# Fitting a nanobody to a helical patch of DUF4180

A binder that covers charged side chains displaces their water and must offer something in return. On this DUF4180 domain-containing protein from Maritalea, the site is largely helical and mixes acidic, basic and nonpolar groups, so polar pairing and close packing have to coexist.

Target: MTASDQIYAVPADHPPMAKVGDFMDHIGNAGYEGKTILVLPKSAIDPTFFDLRSGLAGEVTQKLVNYHLKCAIIGDFEAEIKQSNALRDYIYECNRGDYIQFVAHEDEIKL

Starting nanobody: QVQLVESGGGLAQAGGSLRLSCAASGRTFSRYSMAWFRQPPGKEREFVAAGYRYTGSTYYADSVKGRFTISRDNAKNTVYLQMNSLKPEDTAVYYCAAQRLPMFYQAGLYNYWGQGTQVTVSS

Co-folded model of the target and the binder:
């Protein structure tokens, strides 16, 4: 169970973030506010993130680790998982790790 | 931390085979995602193969699919690259790489690297 006072949440109507710099605005603000969990709705994330060959997911994850910040991505990933075995495996690996989690609802966060 | 040492490189004829090994020092080998990269002469390091820590699934660059196989022996702290049907285009320094996150295709996203082992494929 994650305490909600540690969450920095990006709003669902935020424009899709397509570059590491877009994520860094929020990562930096979360760190400044003393938050430990960044919550990102899928709607605020450009599809490039889910193309693992783009490198965006990896770059964002490295920044999260460097800033001592964990991340939960909230949304329905079934379509993406069905279309990409690599993404399915990536999500599975993340959810078993300590830094980034993909869940359907905020109350499922276990970081 | 982890230290990586590659071996098994050398000279091969086109159509031949080589098996590369990457020995990892450290007690936390199972926590590292492991990958092979290569650097052809005059080019940047490029992704070759990787295996996921938990699913065991393997992923390959299109140029090596069907010819190369990555495998892992956790008891020996070693990752392997079996390279079959070698082509002159496979000539490169081959590097083993590791990091504690899920695998990535980009070399810049790996924290630990071996020194590399030269593979030369003649026609």
């Amino acid at each position: 169970m994650t305490a909600s006072d540690q969450i920095y949440a990006v709003p669902a109507d935020h424009p899709p973030m397509a570059k590491v710099g877009d994520f860094m605005d929020h990562i930096g603000n979360a760190g400044y506010e003393g938050k430990t969990i960044l919550v990102l709705p899928k709607s605020a994330i450009d599809p490039t993130f889910f193309d693992l060959r783009s490198g965006l997911a990896g770059e964002v994850t490295q920044k999260l680790v460097n800033y001592h910040l964990k991340c939960a991505i909230i949304g329905d990933f079934e379509a993406e998982i069905k279309q990409s075995n690599a993404l399915r495996d990536y999500i599975y690996e993340c959810n078993r790790g300590d830094y980034i989690q993909f869940v359907a609802h905020e109350d499922e966060i276990k970081l | 931390q982890v230290q990586l040492v590659e071996s098994g490189g050398g000279l091969a004829q086109a159509g031949g085979s080589l098996r590369l090994s990457c020995a990892a020092s450290g007690r936390t080998f199972s926590r590292y995602s492991m990958a092979w990269f290569r650097q052809p002469p005059g080019k940047e390091r490029e992704f070759v193969a990787a295996g996921y820590r938990y699913t065991g699934s393997t992923y390959y660059a299109d140029s090596v699919k069907g010819r190369f196989t990555i495998s892992r022996d956790n008891a020996k702290n070693t990752v392997y690259l079996q390279m079959n049907s070698l082509k002159p285009e496979d000539t490169a320094v081959y590097y083993c790489a590791a990091q504690r996150l899920p695998m990535f295709y980009q070399a810049g996203l790996y924290n630990y690297w071996g020194q590399g082992t030269q593979v030369t494929v003649s026609s």

All structures and changes in binding described here are computed, not measured. Numbering is sequential along each chain, with no antibody scheme. Substitutions are always in the binder, and each mutant is built on and compared with the running best, initially the starting nanobody.

## The CDR2 and CDR3 loops

Is Tyr105Leu an improvement on the running best?

Prediction: No, a step backward. In CDR3, Tyr105 rests against the target's Leu52 and Arg53, whereas leucine only grazes that arginine. A broad ring probably covers this surface better.

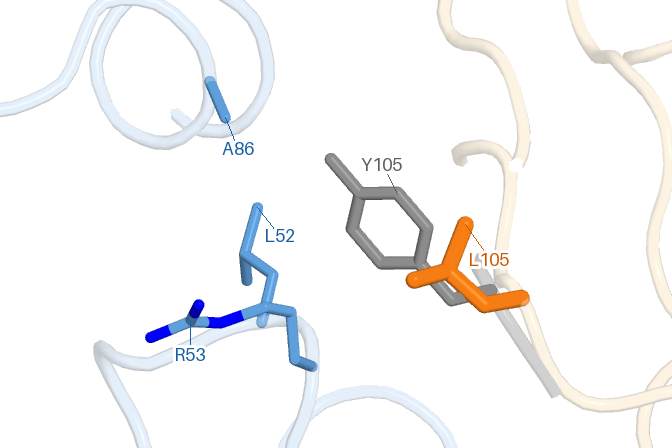
Tyr105Leu near target Leu52 and Arg53, with the old side chain gray, the new one orange and target residues blue. In every panel, a dashed line is a polar contact in that particular model; the text follows the consensus of the predictions, so the two can differ.

Does Tyr52Trp/Tyr105Ser raise, lower or preserve binding?

Prediction: It lowers it. In CDR2, tryptophan keeps the tyrosine's contacts with target Asp89, Tyr90 and Glu93 and also reaches target Leu52. Ser105, however, makes no lasting contact, which may outweigh that gain.

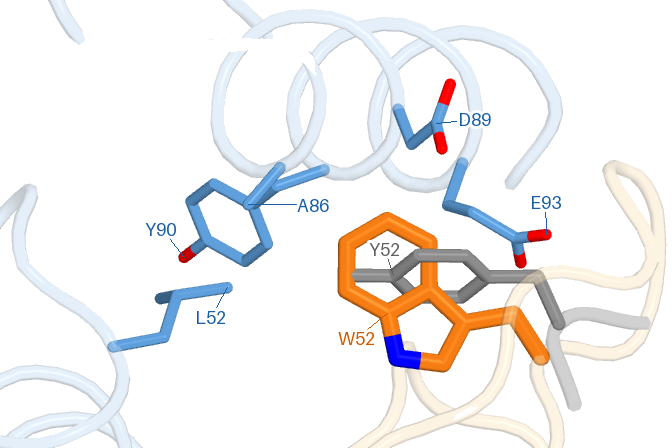
Tyr52Trp with target Leu52, Asp89, Tyr90 and Glu93.

Would Ser57Gln compromise the binder's hold?

Prediction: Yes, it likely would. Like serine, glutamine at this CDR2 position hydrogen-bonds to target Asp89, and it adds packing there. But the binder's Thr55 loses contact with Asp89, and its Tyr59 loses a bond to the target's Asn85 backbone. The longer side chain may unsettle its neighbors.

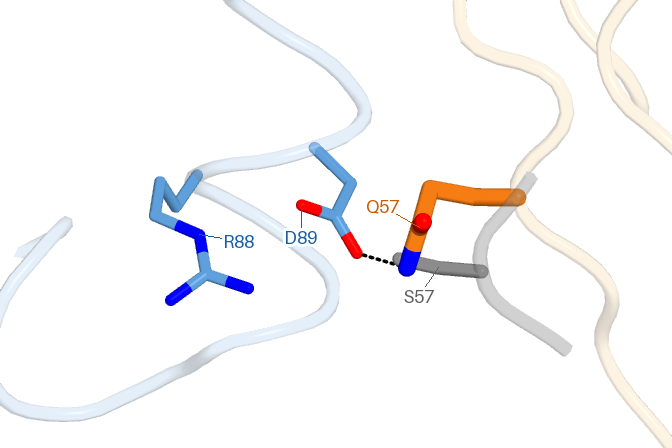
Ser57Gln beside target Arg88 and Asp89.

Up, down or flat: binding after Pro102Ser/Phe104Thr?

Prediction: Down. In CDR3, Pro102 fits against target Tyr90, Glu93 and Cys94, but serine retains only Tyr90. Threonine gives up Phe104's contacts with target Gly58 and Tyr90. Lost packing or a looser loop could be responsible.

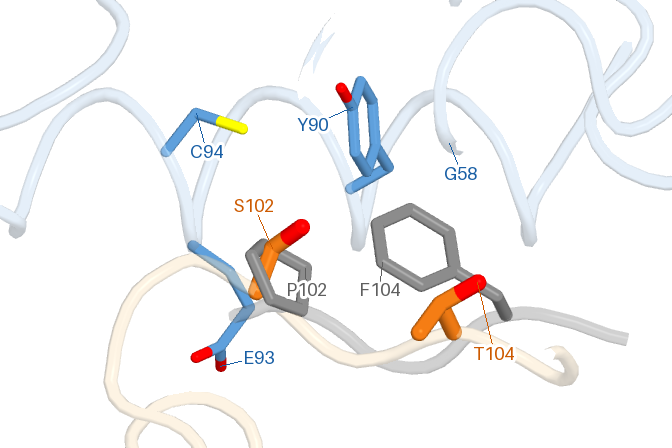
Pro102Ser/Phe104Thr with target Gly58, Tyr90, Glu93 and Cys94.

What does Tyr105Phe/Gln106Val do to affinity?

Prediction: It lowers it. Phenylalanine preserves the ring's packing, but valine can neither replace Gln106's hydrogen bond to the target's Arg53 backbone nor keep its contact with target Gly55. That makes valine the likelier cause, though it is not tested alone.

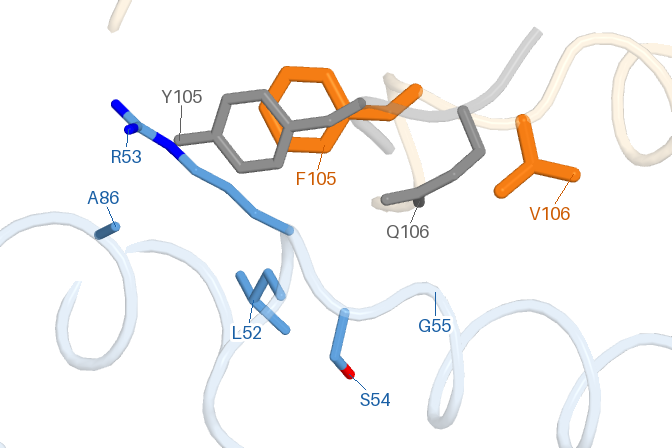
Tyr105Phe/Gln106Val near target Leu52, Arg53 and Gly55.

Does Gln106Arg improve on the running best?

Prediction: No, it is a large step backward. No reliable bound structure emerges, so the new contacts are unknown. Arginine is longer than glutamine and would bring positive charge near the target's Arg53, and either feature might disrupt the backbone bond.

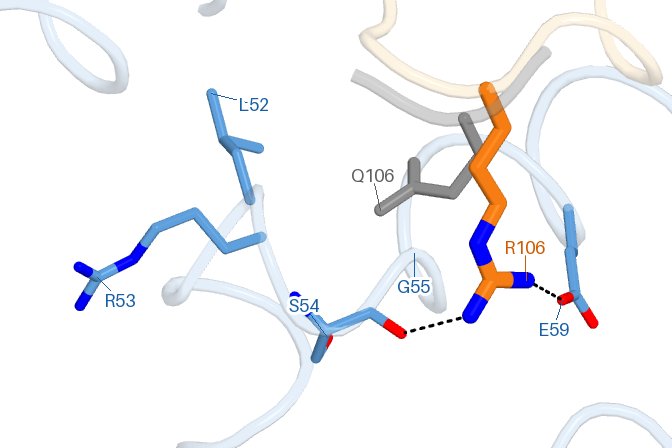
Gln106Arg with target Arg53, Gly55 and Glu59.

Does Tyr54Gly/Phe104Leu/Leu109Gly strengthen, weaken or preserve binding?

Prediction: It weakens it greatly. The complex cannot be modelled with confidence. The glycines remove CDR2's Tyr54 ring from target Tyr92, Glu93 and Arg96, and CDR3's Leu109 side chain from target Gly58, Glu59 and Gln62. With Phe104 changed too, the blame cannot be divided.

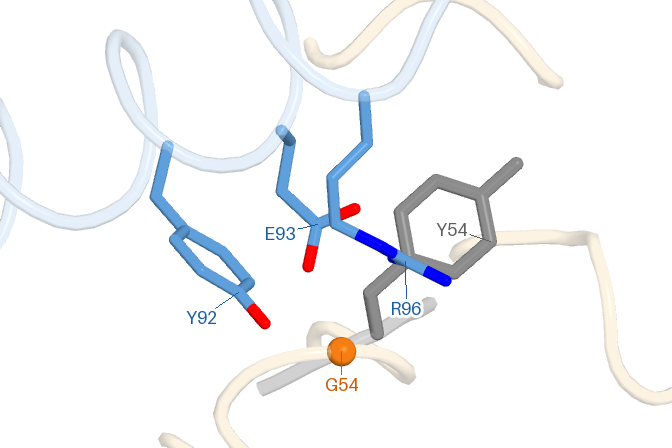
Tyr54Gly beside target Tyr92, Glu93 and Arg96.

Would Ser57Asp/Pro102Leu/Phe104Gly loosen the binder's grip?

Prediction: Yes, severely. The binder finds no convincing placement. Asp57 would face target Asp89 with a like charge, while trading away proline and introducing glycine could make CDR3 more flexible. Any of these may contribute.

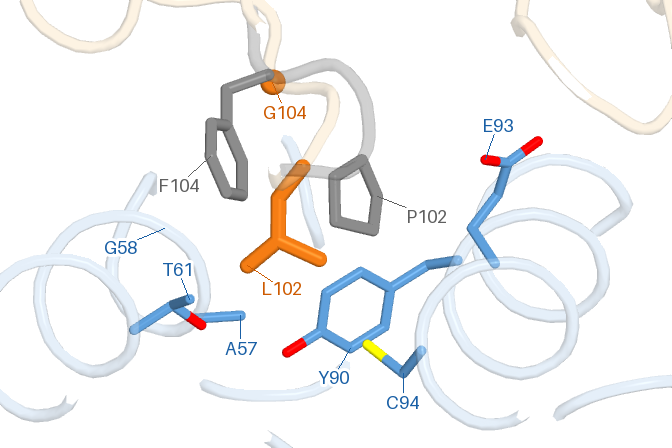
Pro102Leu/Phe104Gly with target Gly58, Tyr90, Glu93 and Cys94.

Is binding up, down or flat after Tyr52Phe/Leu109Thr?

Prediction: Up. Phe52 keeps the contacts with target Asp89, Tyr90 and Glu93, suggesting that the hydroxyl is dispensable. Thr109 touches less than leucine, holding on to target Gly58, while binder Phe104 now reaches target Ala57. The contacts do not clearly explain the gain. Both substitutions enter the running best.

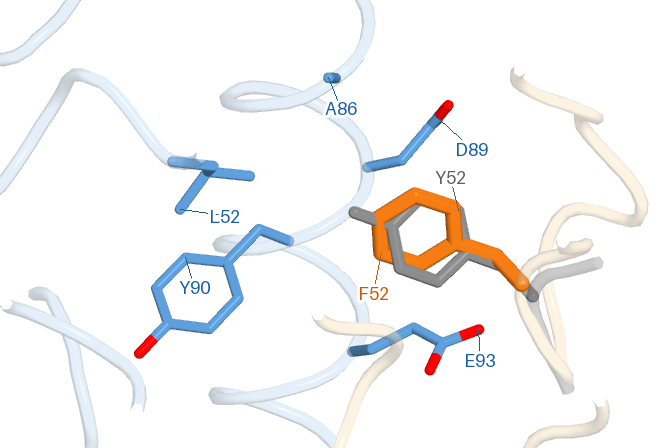
Tyr52Phe with target Asp89, Tyr90 and Glu93.

How does Tyr105Asn affect affinity?

Prediction: It lowers it sharply. The model yields no dependable complex. A small polar amide is presumably a poor substitute for a ring lying against target Leu52 and Arg53, consistent with the milder loss from leucine.

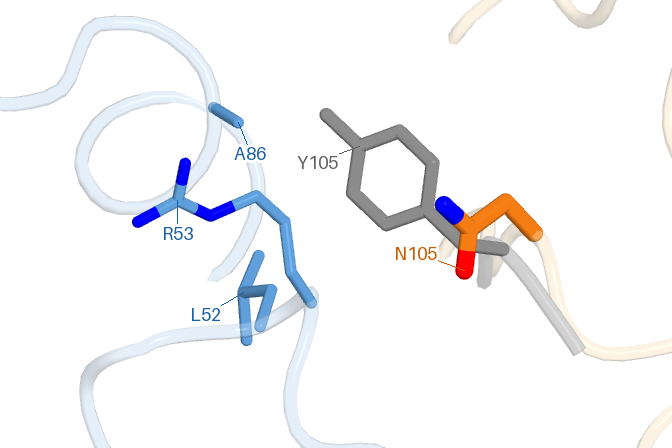
Tyr105Asn near target Leu52 and Arg53.

## Contacts along the Asp89 helix and beyond

Is Tyr59His/Pro102Phe/Met103Tyr better than the running best?

Prediction: No, far worse. How this mutant would sit is unresolved. In CDR2, Tyr59 hydrogen-bonds to target Asp89 and the backbone of target Asn85 and Ala86, which the shorter histidine may not reach. New rings replacing Pro102 and Met103, the latter only brushing target Glu93, could also crowd CDR3.

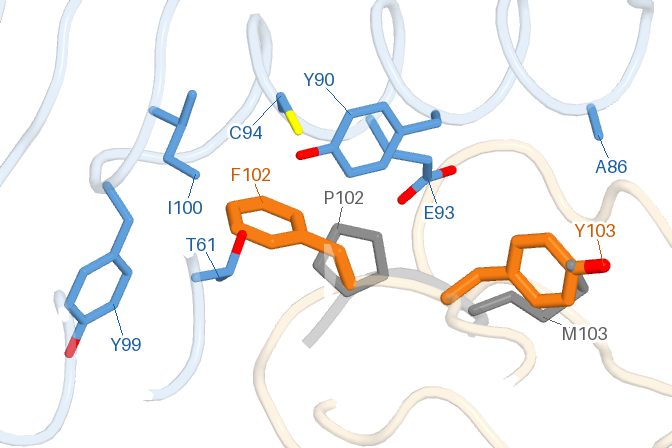
Pro102Phe/Met103Tyr with target Tyr90, Glu93 and Cys94.

Does Ser57Asn raise, lower or maintain binding?

Prediction: It raises it. Asparagine keeps the hydrogen bond to target Asp89 and packs against it. Binder Thr55 gains its own bond to Asp89, and binder Phe52 reaches target Ala86. Being one methylene shorter than glutamine apparently lets this amide fit without disturbing its neighbors. Asn57 is carried forward.

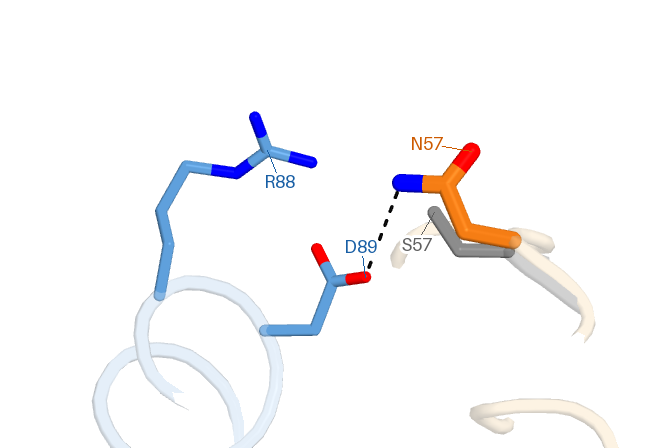
Ser57Asn beside target Arg88 and Asp89.

Would Gln99Thr/Phe104Ala/Thr109Leu compromise the hold on the target?

Prediction: Unlikely; the hold probably tightens. CDR3's position 99 barely meets target Gln62 before or after. Ala104 abandons the ring's contacts with target Ala57, Gly58, Thr61 and Tyr90, but binder Leu101 gains target Gly58 and Gln62, and the restored Leu109 adds target Glu59. This repacking may offset the loss of both the ring and the salt bridge from binder Arg53 to target Glu93. All three substitutions are kept, with none individually credited.

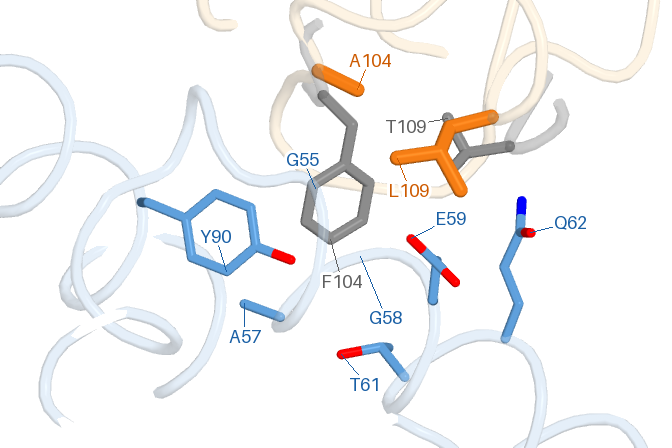
Thr109Leu/Phe104Ala with target Gly58, Glu59, Gln62 and Tyr90.

Up, down or flat: binding with Thr55Tyr?

Prediction: Far down. Tyrosine still lies against target Asp89 and Tyr92, but this CDR2 position loses its hydrogen bond to Asp89 and its backbone bond to target Glu93. The bulky ring probably displaces the loop. Binder Arg53 regains its salt bridge, evidently without compensating.

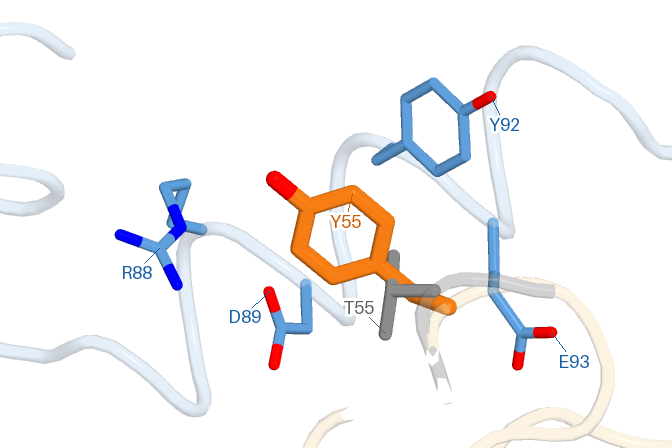
Thr55Tyr with target Asp89, Tyr92 and Glu93.

What does Phe52Lys/Leu109Asn do to affinity?

Prediction: It lowers it drastically. No trustworthy binding arrangement appears. Lysine might seem suited to target Asp89 and Glu93, but it replaces a ring that also covers target Ala86 and Tyr90. Asparagine simultaneously removes nonpolar bulk beside target Gly58, so either substitution could be costly.

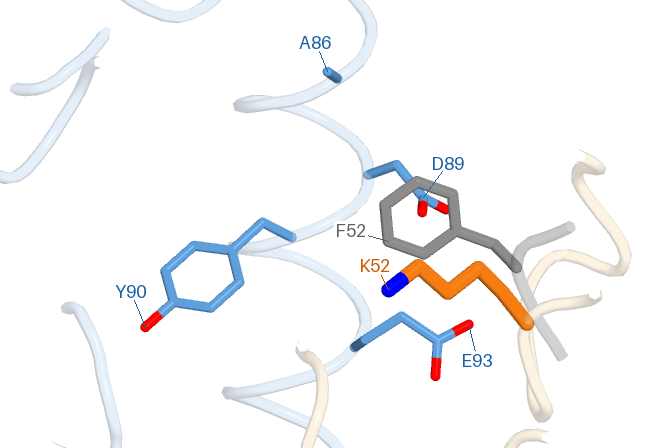
Phe52Lys with target Ala86, Asp89, Tyr90 and Glu93.

## Peripheral positions and CDR3 packing

Is Gly108Asn an improvement on the running best?

Prediction: No, roughly equal. This CDR3 glycine only skims target Gln62, and asparagine finds no steady partner, so there seems little to gain or lose. Gly108 stays.

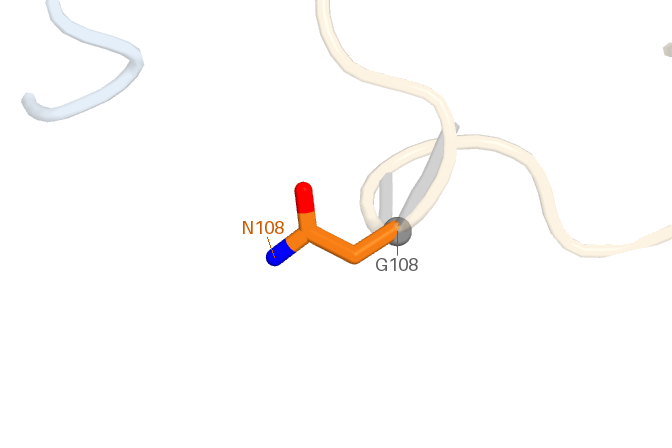
Gly108Asn, with no target residue close enough to be drawn.

Does Tyr54Phe raise, lower or preserve binding?

Prediction: It preserves it. Both rings press against target Glu93 and Arg96, and the binder's backbone bond to Glu93 survives. The hydroxyl appears to add little. The running best retains Tyr54.

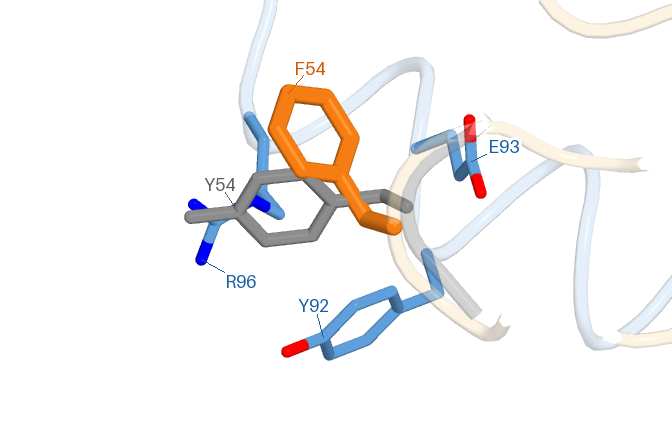
Tyr54Phe beside target Glu93 and Arg96.

Would Pro102Phe/Tyr105Leu/Asn111Gln weaken the binder's hold?

Prediction: Yes, greatly. Modelling gives no credible complex. Leu105 is already unfavorable alone in the starting design, and phenylalanine may be too large for proline's place against target Tyr90, Glu93 and Cys94. CDR3's Asn111 hardly contacts target Gln62, so its replacement is a less likely cause.

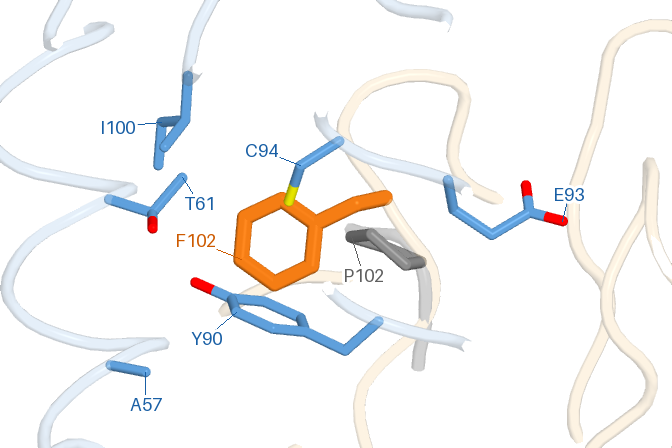
Pro102Phe with target Tyr90, Glu93 and Cys94.

Is binding up, down or flat after Leu101Arg/Gln106Tyr?

Prediction: Down. Arg101 leaves leucine's seat on target Gly58, Thr61 and Gln62 for target Val65 and Tyr99. Tyr106 spreads over target Gly55, Gly58, Glu59 and Gln62, hydrogen-bonding to the last, but forfeits glutamine's bonds to the backbone of target Leu52 and Arg53. New salt bridges elsewhere apparently cannot repay these losses.

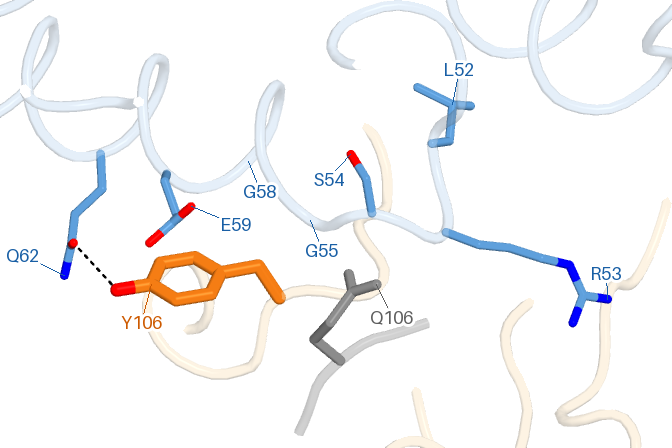
Gln106Tyr with target Arg53, Gly55, Glu59 and Gln62.

## The interface as a whole

The overall best design carries Tyr52Phe/Ser57Asn/Gln99Thr/Phe104Ala, with Leu109 back as it began. Its interface is modelled with confidence, and it is predicted to bind far better than the starting nanobody.

Final nanobody: QVQLVESGGGLAQAGGSLRLSCAASGRTFSRYSMAWFRQPPGKEREFVAAGFRYTGNTYYADSVKGRFTISRDNAKNTVYLQMNSLKPEDTAVYYCAATRLPMAYQAGLYNYWGQGTQVTVSS

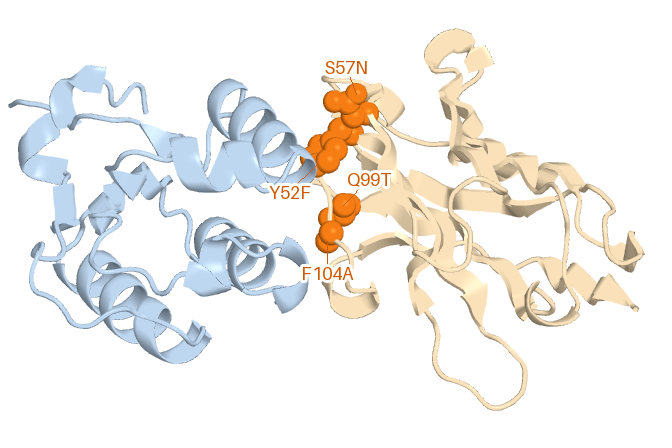
The final complex, with the target pale blue, the binder pale orange and side chains that differ from the start as orange spheres.

Around target Asp89, the predictions favor neutral hydrogen-bond donors of suitable reach: the binder's Thr55, Asn57 and Tyr59. They also favor aromatic rings at binder positions 52 and 54, flanking target Glu93, where hydroxyls appear optional.

In CDR3, they favor Tyr105 against target Leu52 and Arg53, with Gln106 bonding to the backbone there. Pro102 fits against target Tyr90, and Leu101 and Leu109 cover the surface around target Gly58, although these preferences rest on combined substitutions. Position 104 can be small in this setting.

The predictions argue against a bulky ring at binder position 55, the longer glutamine at 57, loss of the ring at 105 and arginine at 106. Extra contacts or salt bridges seem a poor trade when they cost well-placed hydrogen bonds.